The starting design is an 81-residue minibinder with four helices, set against the bacterial protein Ohr. Binding outcomes described here, like the structures behind them, come from computation and have not been measured.

Target sequence: METQTSKGLYVAEVTTVGGRNGHAQSSDDLLNVHLAFPKEIGGNGGATNPEQLFAAGFSACFGQSLSFVASQRKLPVDVKNVSVTAQVHLLQIEGGYGLAADLFIRVPGVNRDVAEELVEATKTVCAYSNSTRGNVRTTYQIVED

Starting binder sequence: GYGKISDAQEKVADKIDDPDDKFTFKMMFFNYIQDEADNNVGSDATTLEEIYSAFDDLSDEEVEAMAEEQLEKLEAILAAQ

Predicted structure:
Amino acid sequence: METQTSKGLYVAEVTTVGGRNGHAQSSDDLLNVHLAFPKEIGGNGGATNPEQLFAAGFSACFGQSLSFVASQRKLPVDVKNVSVTAQVHLLQIEGGYGLAADLFIRVPGVNRDVAEELVEATKTVCAYSNSTRGNVRTTYQIVED
Amino acid sequence: GYGKISDAQEKVADKIDDPDDKFTFKMMFFNYIQDEADNNVGSDATTLEEIYSAFDDLSDEEVEAMAEEQLEKLEAILAAQ
Repeated sequence: METQTSKGLYVAEVTTVGGRNGHAQSSDDLLNVHLAFPKEIGGNGGATNPEQLFAAGFSACFGQSLSFVASQRKLPVDVKNVSVTAQVHLLQIEGGYGLAADLFIRVPGVNRDVAEELVEATKTVCAYSNSTRGNVRTTYQIVED
Repeated sequence: GYGKISDAQEKVADKIDDPDDKFTFKMMFFNYIQDEADNNVGSDATTLEEIYSAFDDLSDEEVEAMAEEQLEKLEAILAAQ
């Protein structure tokens, strides 16, 4: 029996017509983008794709979650310059396709040991980290200049 | 420093029994403070201490009211679900 409890906080609604070669639009018009197959897999390129959208969501969520954790621990993180690069891989698997992610996190203002502790703590706060655990192979790496 | 913002956060958080709601309130308040510092108070602030210190000119009551407003928003969100 599942014992999960949750409370809804926000709902975003996006409609995509035409799939990976179509157009995605949110109900409030804040997301309004064309999609195309990337050239790397035989498409025309010139527009975004589901992997870029997933990477944008993951990197934004993780960066803000890390800044929040740092705030609660009163750490001297330079939060305006925290950056997260998410490399999202489209994978061929048996019977379909899957995703994997590699995150590269820059945490200016603290040393590497503190940054590693922050990243570890952030994994249970970030909605993307929580939602992908056990299903999307994800790595986290602290990076310097 | 952290003083006024942290004190207001804890004072309002103490009114919240559910630990998950308390955590969400703290995150909402942090997001609000970060946005306010960017838009109105401390445009040059980059570190957390600088961001929080940008509110040192407000009274304790004014900062507490900001935190209370975030709690009211959270309560409304939860009631609508």

The binder's second helix lies along a target helix, with F23, K26, M27 and F30 gathered around the target's F68, and N31 and Q34 hydrogen bonding to its Q64. Nearby, binder Y2 meets target K74 and binder Q9 bonds to target Q72. Binder D38, T46 and L48 reach the target loop containing V79 and K80. On another flank, binder D18 and D21 form salt bridges with target K7, while the binder's C-terminal residues rest against K7, G8 and L9. Each step mutates the parent sequence, meaning the best binder so far.

The first step changes Y to F at position 2 and F to Y at position 30, and predicted binding improves over the start. In the N-terminal loop, F2 stays against target K74 but gives up a hydrogen bond to the backbone of target L75. On the second helix, Y30 keeps the ring's contacts with target S67, F68 and S71, and its hydroxyl allows a hydrogen bond to S67. Either change could account for the gain, and both enter the parent sequence.

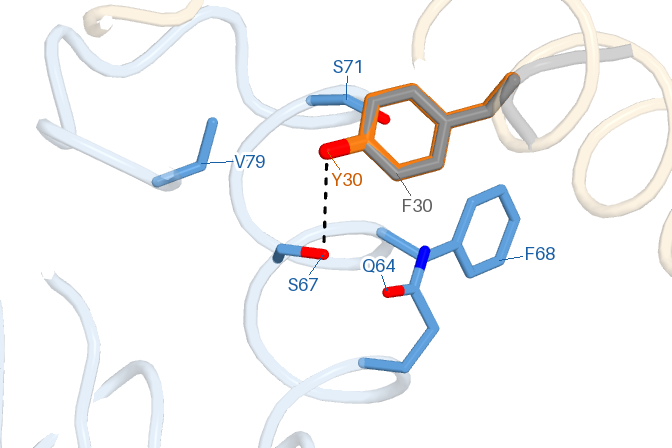
F to Y at position 30 beside target S67, F68 and S71, with the old side chain gray, the new one orange and target residues blue. Here and below, any dashes link polar atoms that lie close in one sampled model; only those that persist from model to model count as bonds in the text.

A to V at position 45, placed in the parent sequence, leaves predicted binding about where it was. This loop residue goes from grazing target K80 to bonding with it through the binder's backbone, which needs no particular side chain. The mutation is set aside.

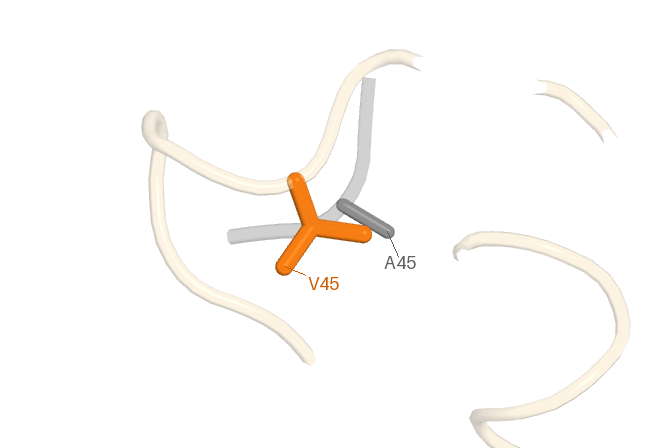
A to V at position 45, with no target residue near enough to draw.

Following Y to D at position 30, the complex shows greatly impaired predicted binding. The variant cannot be placed reliably on the target, so its contacts are unknown. A short, charged aspartate is probably a poor substitute for a ring covering target S67, F68 and S71.

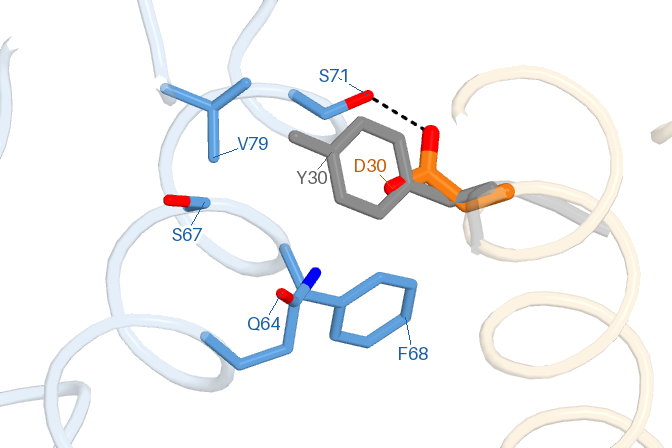
Y to D at position 30, with target S67, F68 and S71.

With Q to R at position 9 and E to D at position 10, the binder is predicted to underperform the parent sequence. On the first helix, R9 still hydrogen bonds to target Q72, while the shorter D10 loses glutamate's faint contact with it. Binder Y30 also loses its bond to target S67. Arginine adds length and charge with no evident new partner, but the cost cannot be assigned to one mutation.

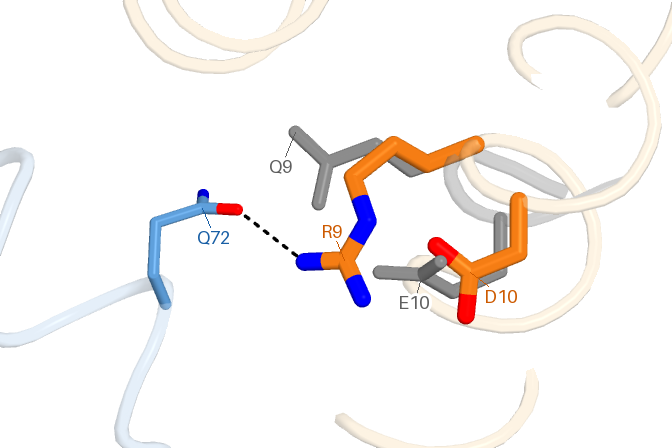
Q to R at position 9 and E to D at position 10, with target Q72.

The next step pairs E to S at position 10 with I to W at position 77, and predicted binding deteriorates. S10 loses the light touch on target Q72. On the fourth helix, W77 covers target G8 as well as L9, which isoleucine already reached. The wider contact does not pay off in this pair, perhaps because tryptophan fits awkwardly or because shortening E10 has a cost.

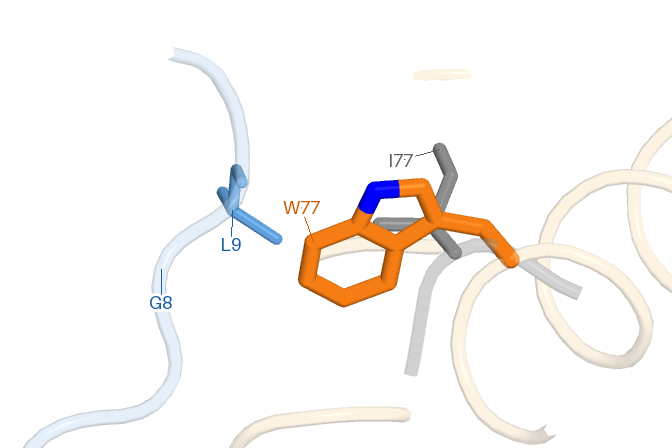
I to W at position 77, with target G8 and L9.

Q to M at position 34 and I to A at position 51 together shift predicted binding unfavorably. Methionine cannot reproduce glutamine's hydrogen bond to target Q64 and only brushes V79, while A51, on the third helix, loses its slight contact with V79. Binder Y30 gains a bond to the backbone of target S67, but the T46–T47 loop loses contacts with target D78 and K80. Both the missing amide and the loosened loop may contribute.

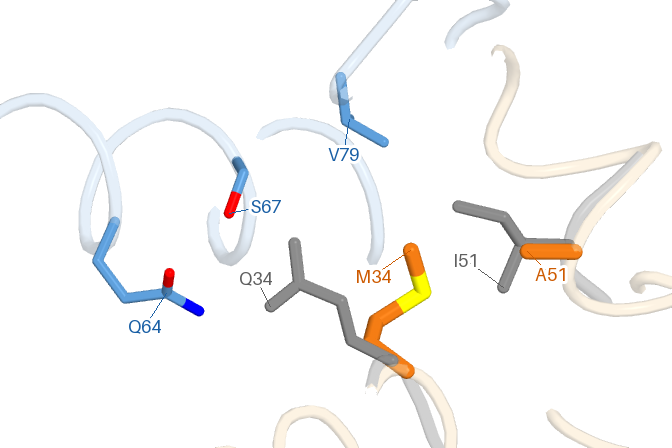
Q to M at position 34 and I to A at position 51, with target Q64, S67 and V79.

After F to K at position 2, the complex shows impaired predicted binding. The ring lay against target K74, whereas lysine finds no lasting partner, and binder L48 loses its backbone bond to target V77. A ring can lie along the hydrocarbon stem of K74, while another positive charge is likely to be repelled.

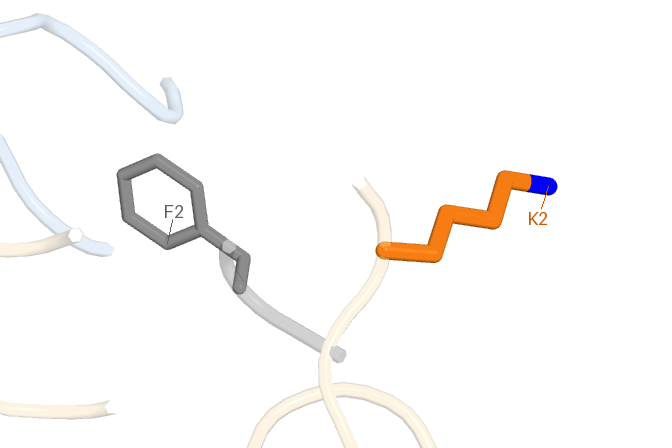
F to K at position 2, with the old binder laid onto the new pose and no target residue near enough to draw.

Given M to R at position 27 and L to Q at position 48, the binder is predicted to fall far short of the parent sequence. No dependable pose emerges. In the parent sequence, M27 lies against target F68, and L48 nestles among target A70, S71 and V79. Putting charged or polar groups at these largely nonpolar contacts plausibly disrupts the fit, though their separate effects are unknown.

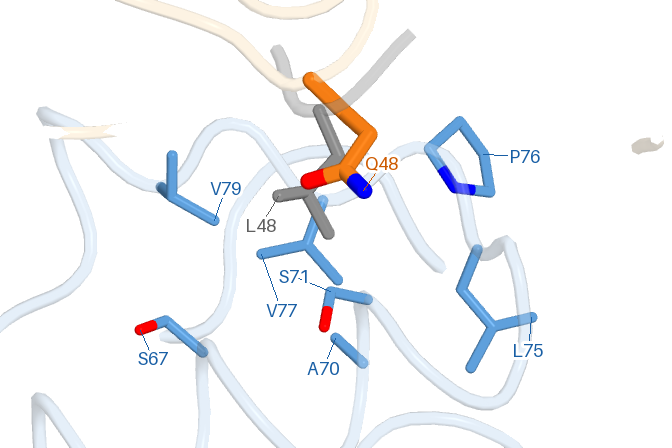
L to Q at position 48, with the variant laid onto the earlier design's pose near target A70, S71 and V79.

For D to Y at position 38 with A to V at position 45, predicted binding improves. On the second helix, Y38 trades a salt bridge with target K80 for close contact with that lysine and a hydrogen bond to its backbone. V45 only skims K80. The gain comes despite lost hydrogen bonds from binder Y30 to target S67 and from binder T46 to target D78. Since valine alone made little difference, tyrosine is the likelier cause, perhaps by covering the lysine's stem. Both mutations join the parent sequence.

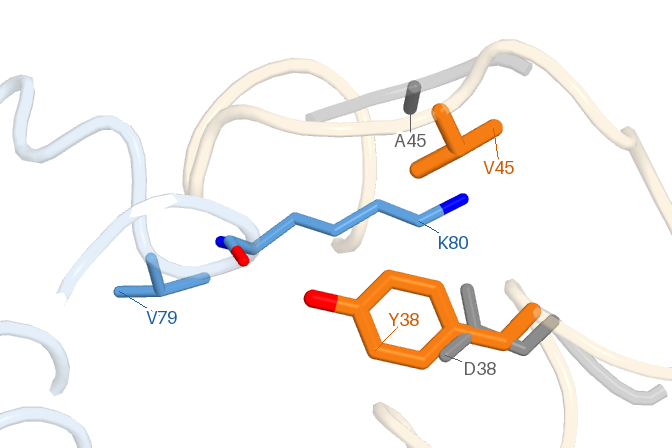
D to Y at position 38 and A to V at position 45, with target V79 and K80.

D to A at position 21 and L to S at position 48, introduced together, move predicted binding in an unfavorable direction. A21 cannot form the salt bridge to target K7. The small S48 still touches target S71 but loses A70, V79 and the backbone bond to V77. New hydrogen bonds from binder Y30 and Q34 to target S67 evidently do not compensate, and either mutation could be responsible.

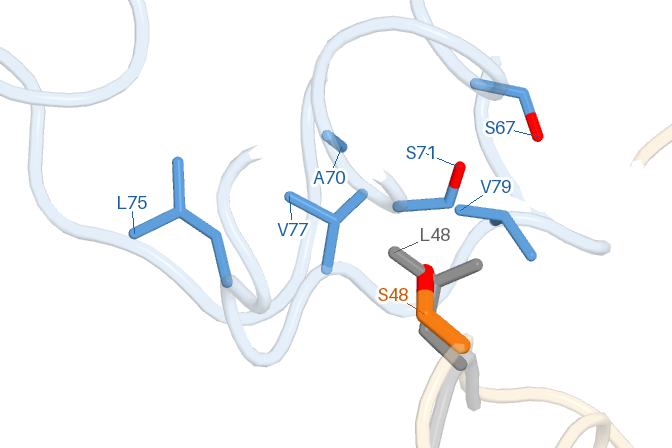
L to S at position 48, with target A70, S71, V77 and V79.

Following Q to F at position 34, predicted binding is impaired. The ring settles against target V79 but abandons the hydrogen bond to Q64. Binder Y30 regains its bond to target S67, while binder T47 leaves target D78. Together with the methionine variant, this suggests that position 34 is better served by a polar partner for Q64 than by a hydrophobe.

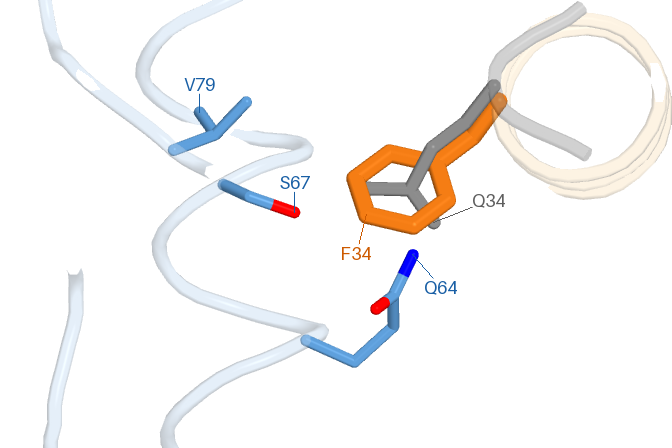
Q to F at position 34, with target Q64, S67 and V79.

Carrying F to Y at position 2 and Y to A at position 52, the binder is predicted to underperform the parent sequence by a wide margin. A52, on the third helix, loses the tyrosine's contact with target S71, and Y2 moves from target K74 to S71. Binder L48 loses its backbone bond to target V77, although Y30 and Q34 gain bonds to target S67. Removing the ring at 52 may let this corner rearrange, but that mutation is not tested alone.

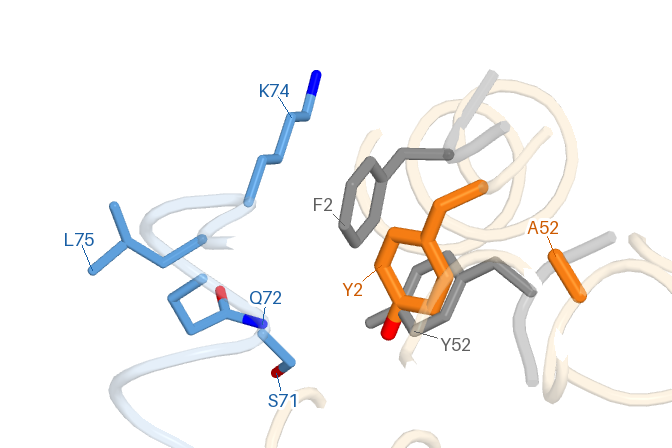
F to Y at position 2 and Y to A at position 52, with target S71, Q72, K74 and L75.

With F to I at position 2, predicted binding deteriorates. Isoleucine still touches target K74. Elsewhere, binder Y38 loses its bond to the backbone of target K80, and binder Y30 and Q34 gain bonds to target S67. The contacts give no clear explanation, though a flat ring may cover K74 better than a branched side chain.

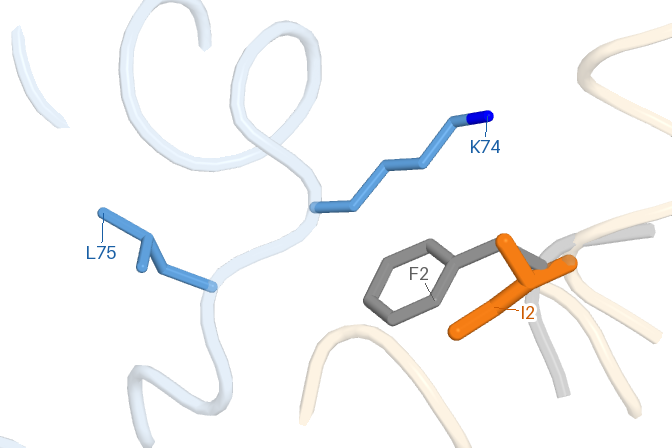
F to I at position 2, with target K74 and L75.

M to H at position 27 and L to Y at position 48 shift predicted binding very unfavorably. H27 remains against target F68. Y48 keeps target S71 but turns toward K74 and L75, leaving A70, V79 and the backbone bond to V77. The adjoining binder loop also loses T46's backbone bond to target K80 and T47's contact with target D78. Tyrosine may be too large for leucine's niche, although histidine could share the blame.

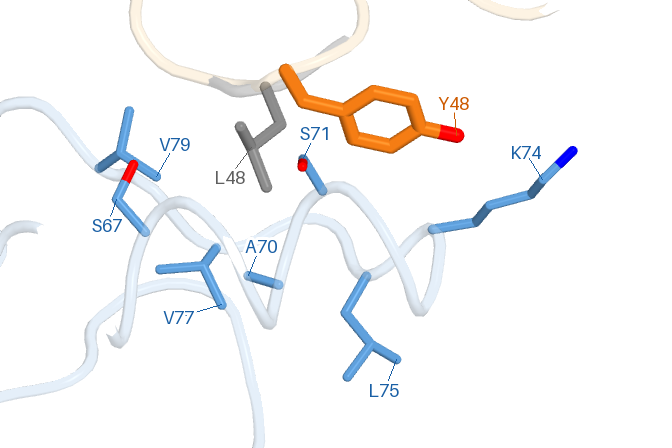
L to Y at position 48, with target A70, S71, K74, L75 and V79.

After D to W at position 18 and Y to S at position 38, the complex shows severely impaired predicted binding. In its loop, W18 forfeits the salt bridge to target K7 and gains nothing in return. S38 appears too short to reach target K80, and binder T47 slips off target D78. Contacts disappear on both flanks, so neither mutation can be singled out.

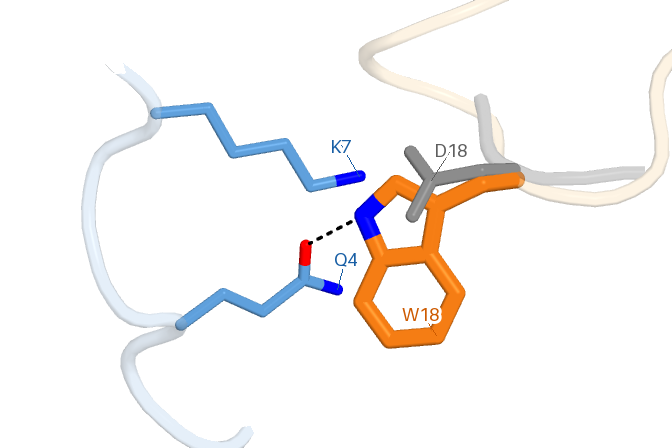
D to W at position 18, with target Q4 and K7.

With Y to N at position 30, the binder is predicted to do far worse than the parent sequence. Asparagine touches target F68 and hydrogen bonds to S71, but no longer spreads across S67 and S71. Binder Y38 also loses its bond to target K80. Since neutral asparagine fares badly just as aspartate does, the likely problem is the missing ring more than charge.

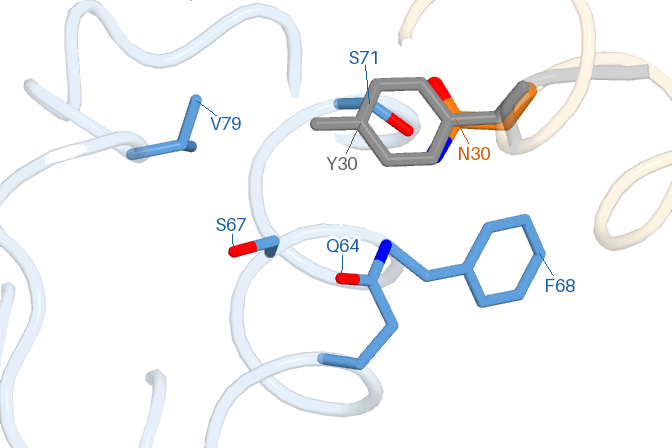
Y to N at position 30, with target S67, F68 and S71.

For S to F at position 6, predicted binding improves. Serine, on the first helix, scarcely reached target K74, whereas phenylalanine lies against both Q72 and K74. Their long side chains offer hydrocarbon surface that a ring can cover, which probably explains the gain. Binder Y38 loses its bond to the backbone of target K80, so that bond appears dispensable. F6 enters the parent sequence.

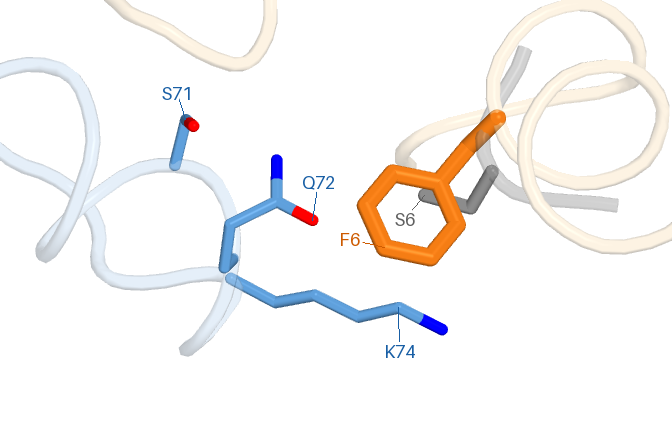
S to F at position 6, with target S71, Q72 and K74.

T to H at position 47 and I to F at position 51, placed in the parent sequence, lower predicted binding sharply. H47 keeps the loop's contact with target D78, F51 loses a marginal one with target V79, and binder S43 gains a backbone bond to target K80. These small differences do not explain so large a drop. The bulkier residues may disturb the start of the binder's third helix.

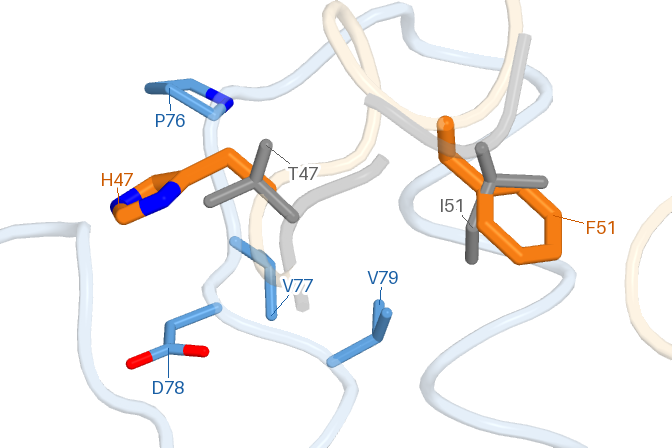
T to H at position 47 and I to F at position 51, with target D78 and V79.

Following D to N at position 35, predicted binding is impaired. Neither residue makes sustained contact with the target from this spot on the second helix, so the contacts leave the result unexplained. The lost negative charge may act indirectly.

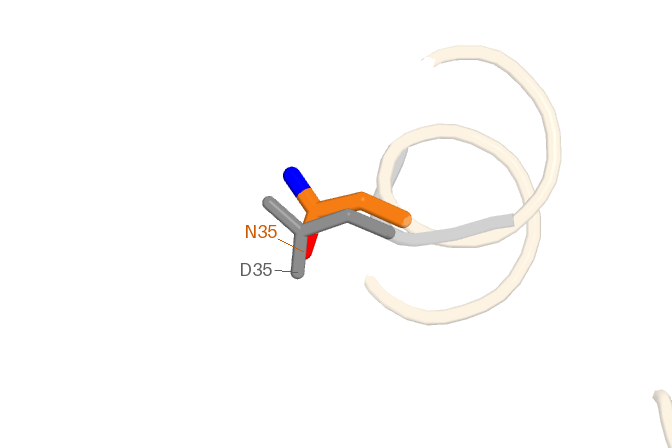
D to N at position 35, with no target residue near enough to draw.

The best design overall is the one produced by S to F at position 6. It also carries F2, Y30, Y38 and V45, has a confidently modelled interface, and is predicted to bind far better than the start.

Final binder sequence: GFGKIFDAQEKVADKIDDPDDKFTFKMMFYNYIQDEAYNNVGSDVTTLEEIYSAFDDLSDEEVEAMAEEQLEKLEAILAAQ

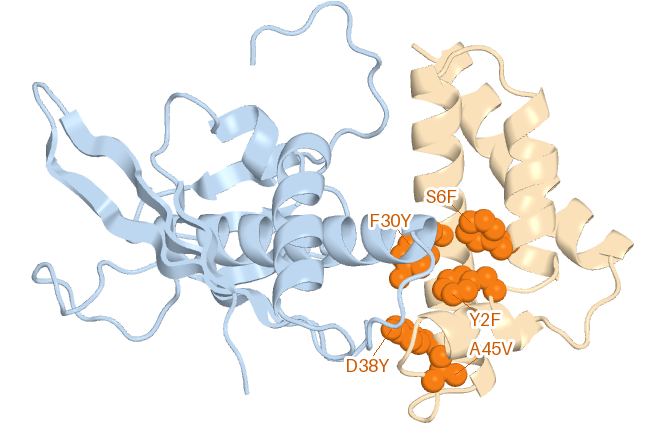
The final complex, with the target pale blue, the binder pale orange and the side chains that differ from the start as orange spheres.

Against this target, the predictions favor aromatic cover over the helix around F68 and over the stems of long polar side chains. Binder position 30 needs a ring across target S67, F68 and S71, flanked by F23 and M27. Its hydrogen bond to S67 is optional, and reappears in several variants predicted to bind less well. Phenylalanines at 2 and 6 suit target K74, with F6 also covering Q72, and tyrosine at 38 appears to suit target K80.

The favored design keeps leucine at 48 among target A70, S71 and V79, Y52 against target S71, and backbone bonds from T46 and L48 to the target's V77–K80 loop. It also keeps acidic residues at 18 and 21 for target K7. The evidence for these side chains comes from paired mutations and is less certain. Position 34 favors a polar partner for target Q64, and D35 is worth retaining despite its lack of contact.

The predictions argue against small polar residues at 30, lysine or isoleucine at 2, and hydrophobes at 34. More tentatively, they discourage replacing M27 or L48, or adding bulk at 47 and 51.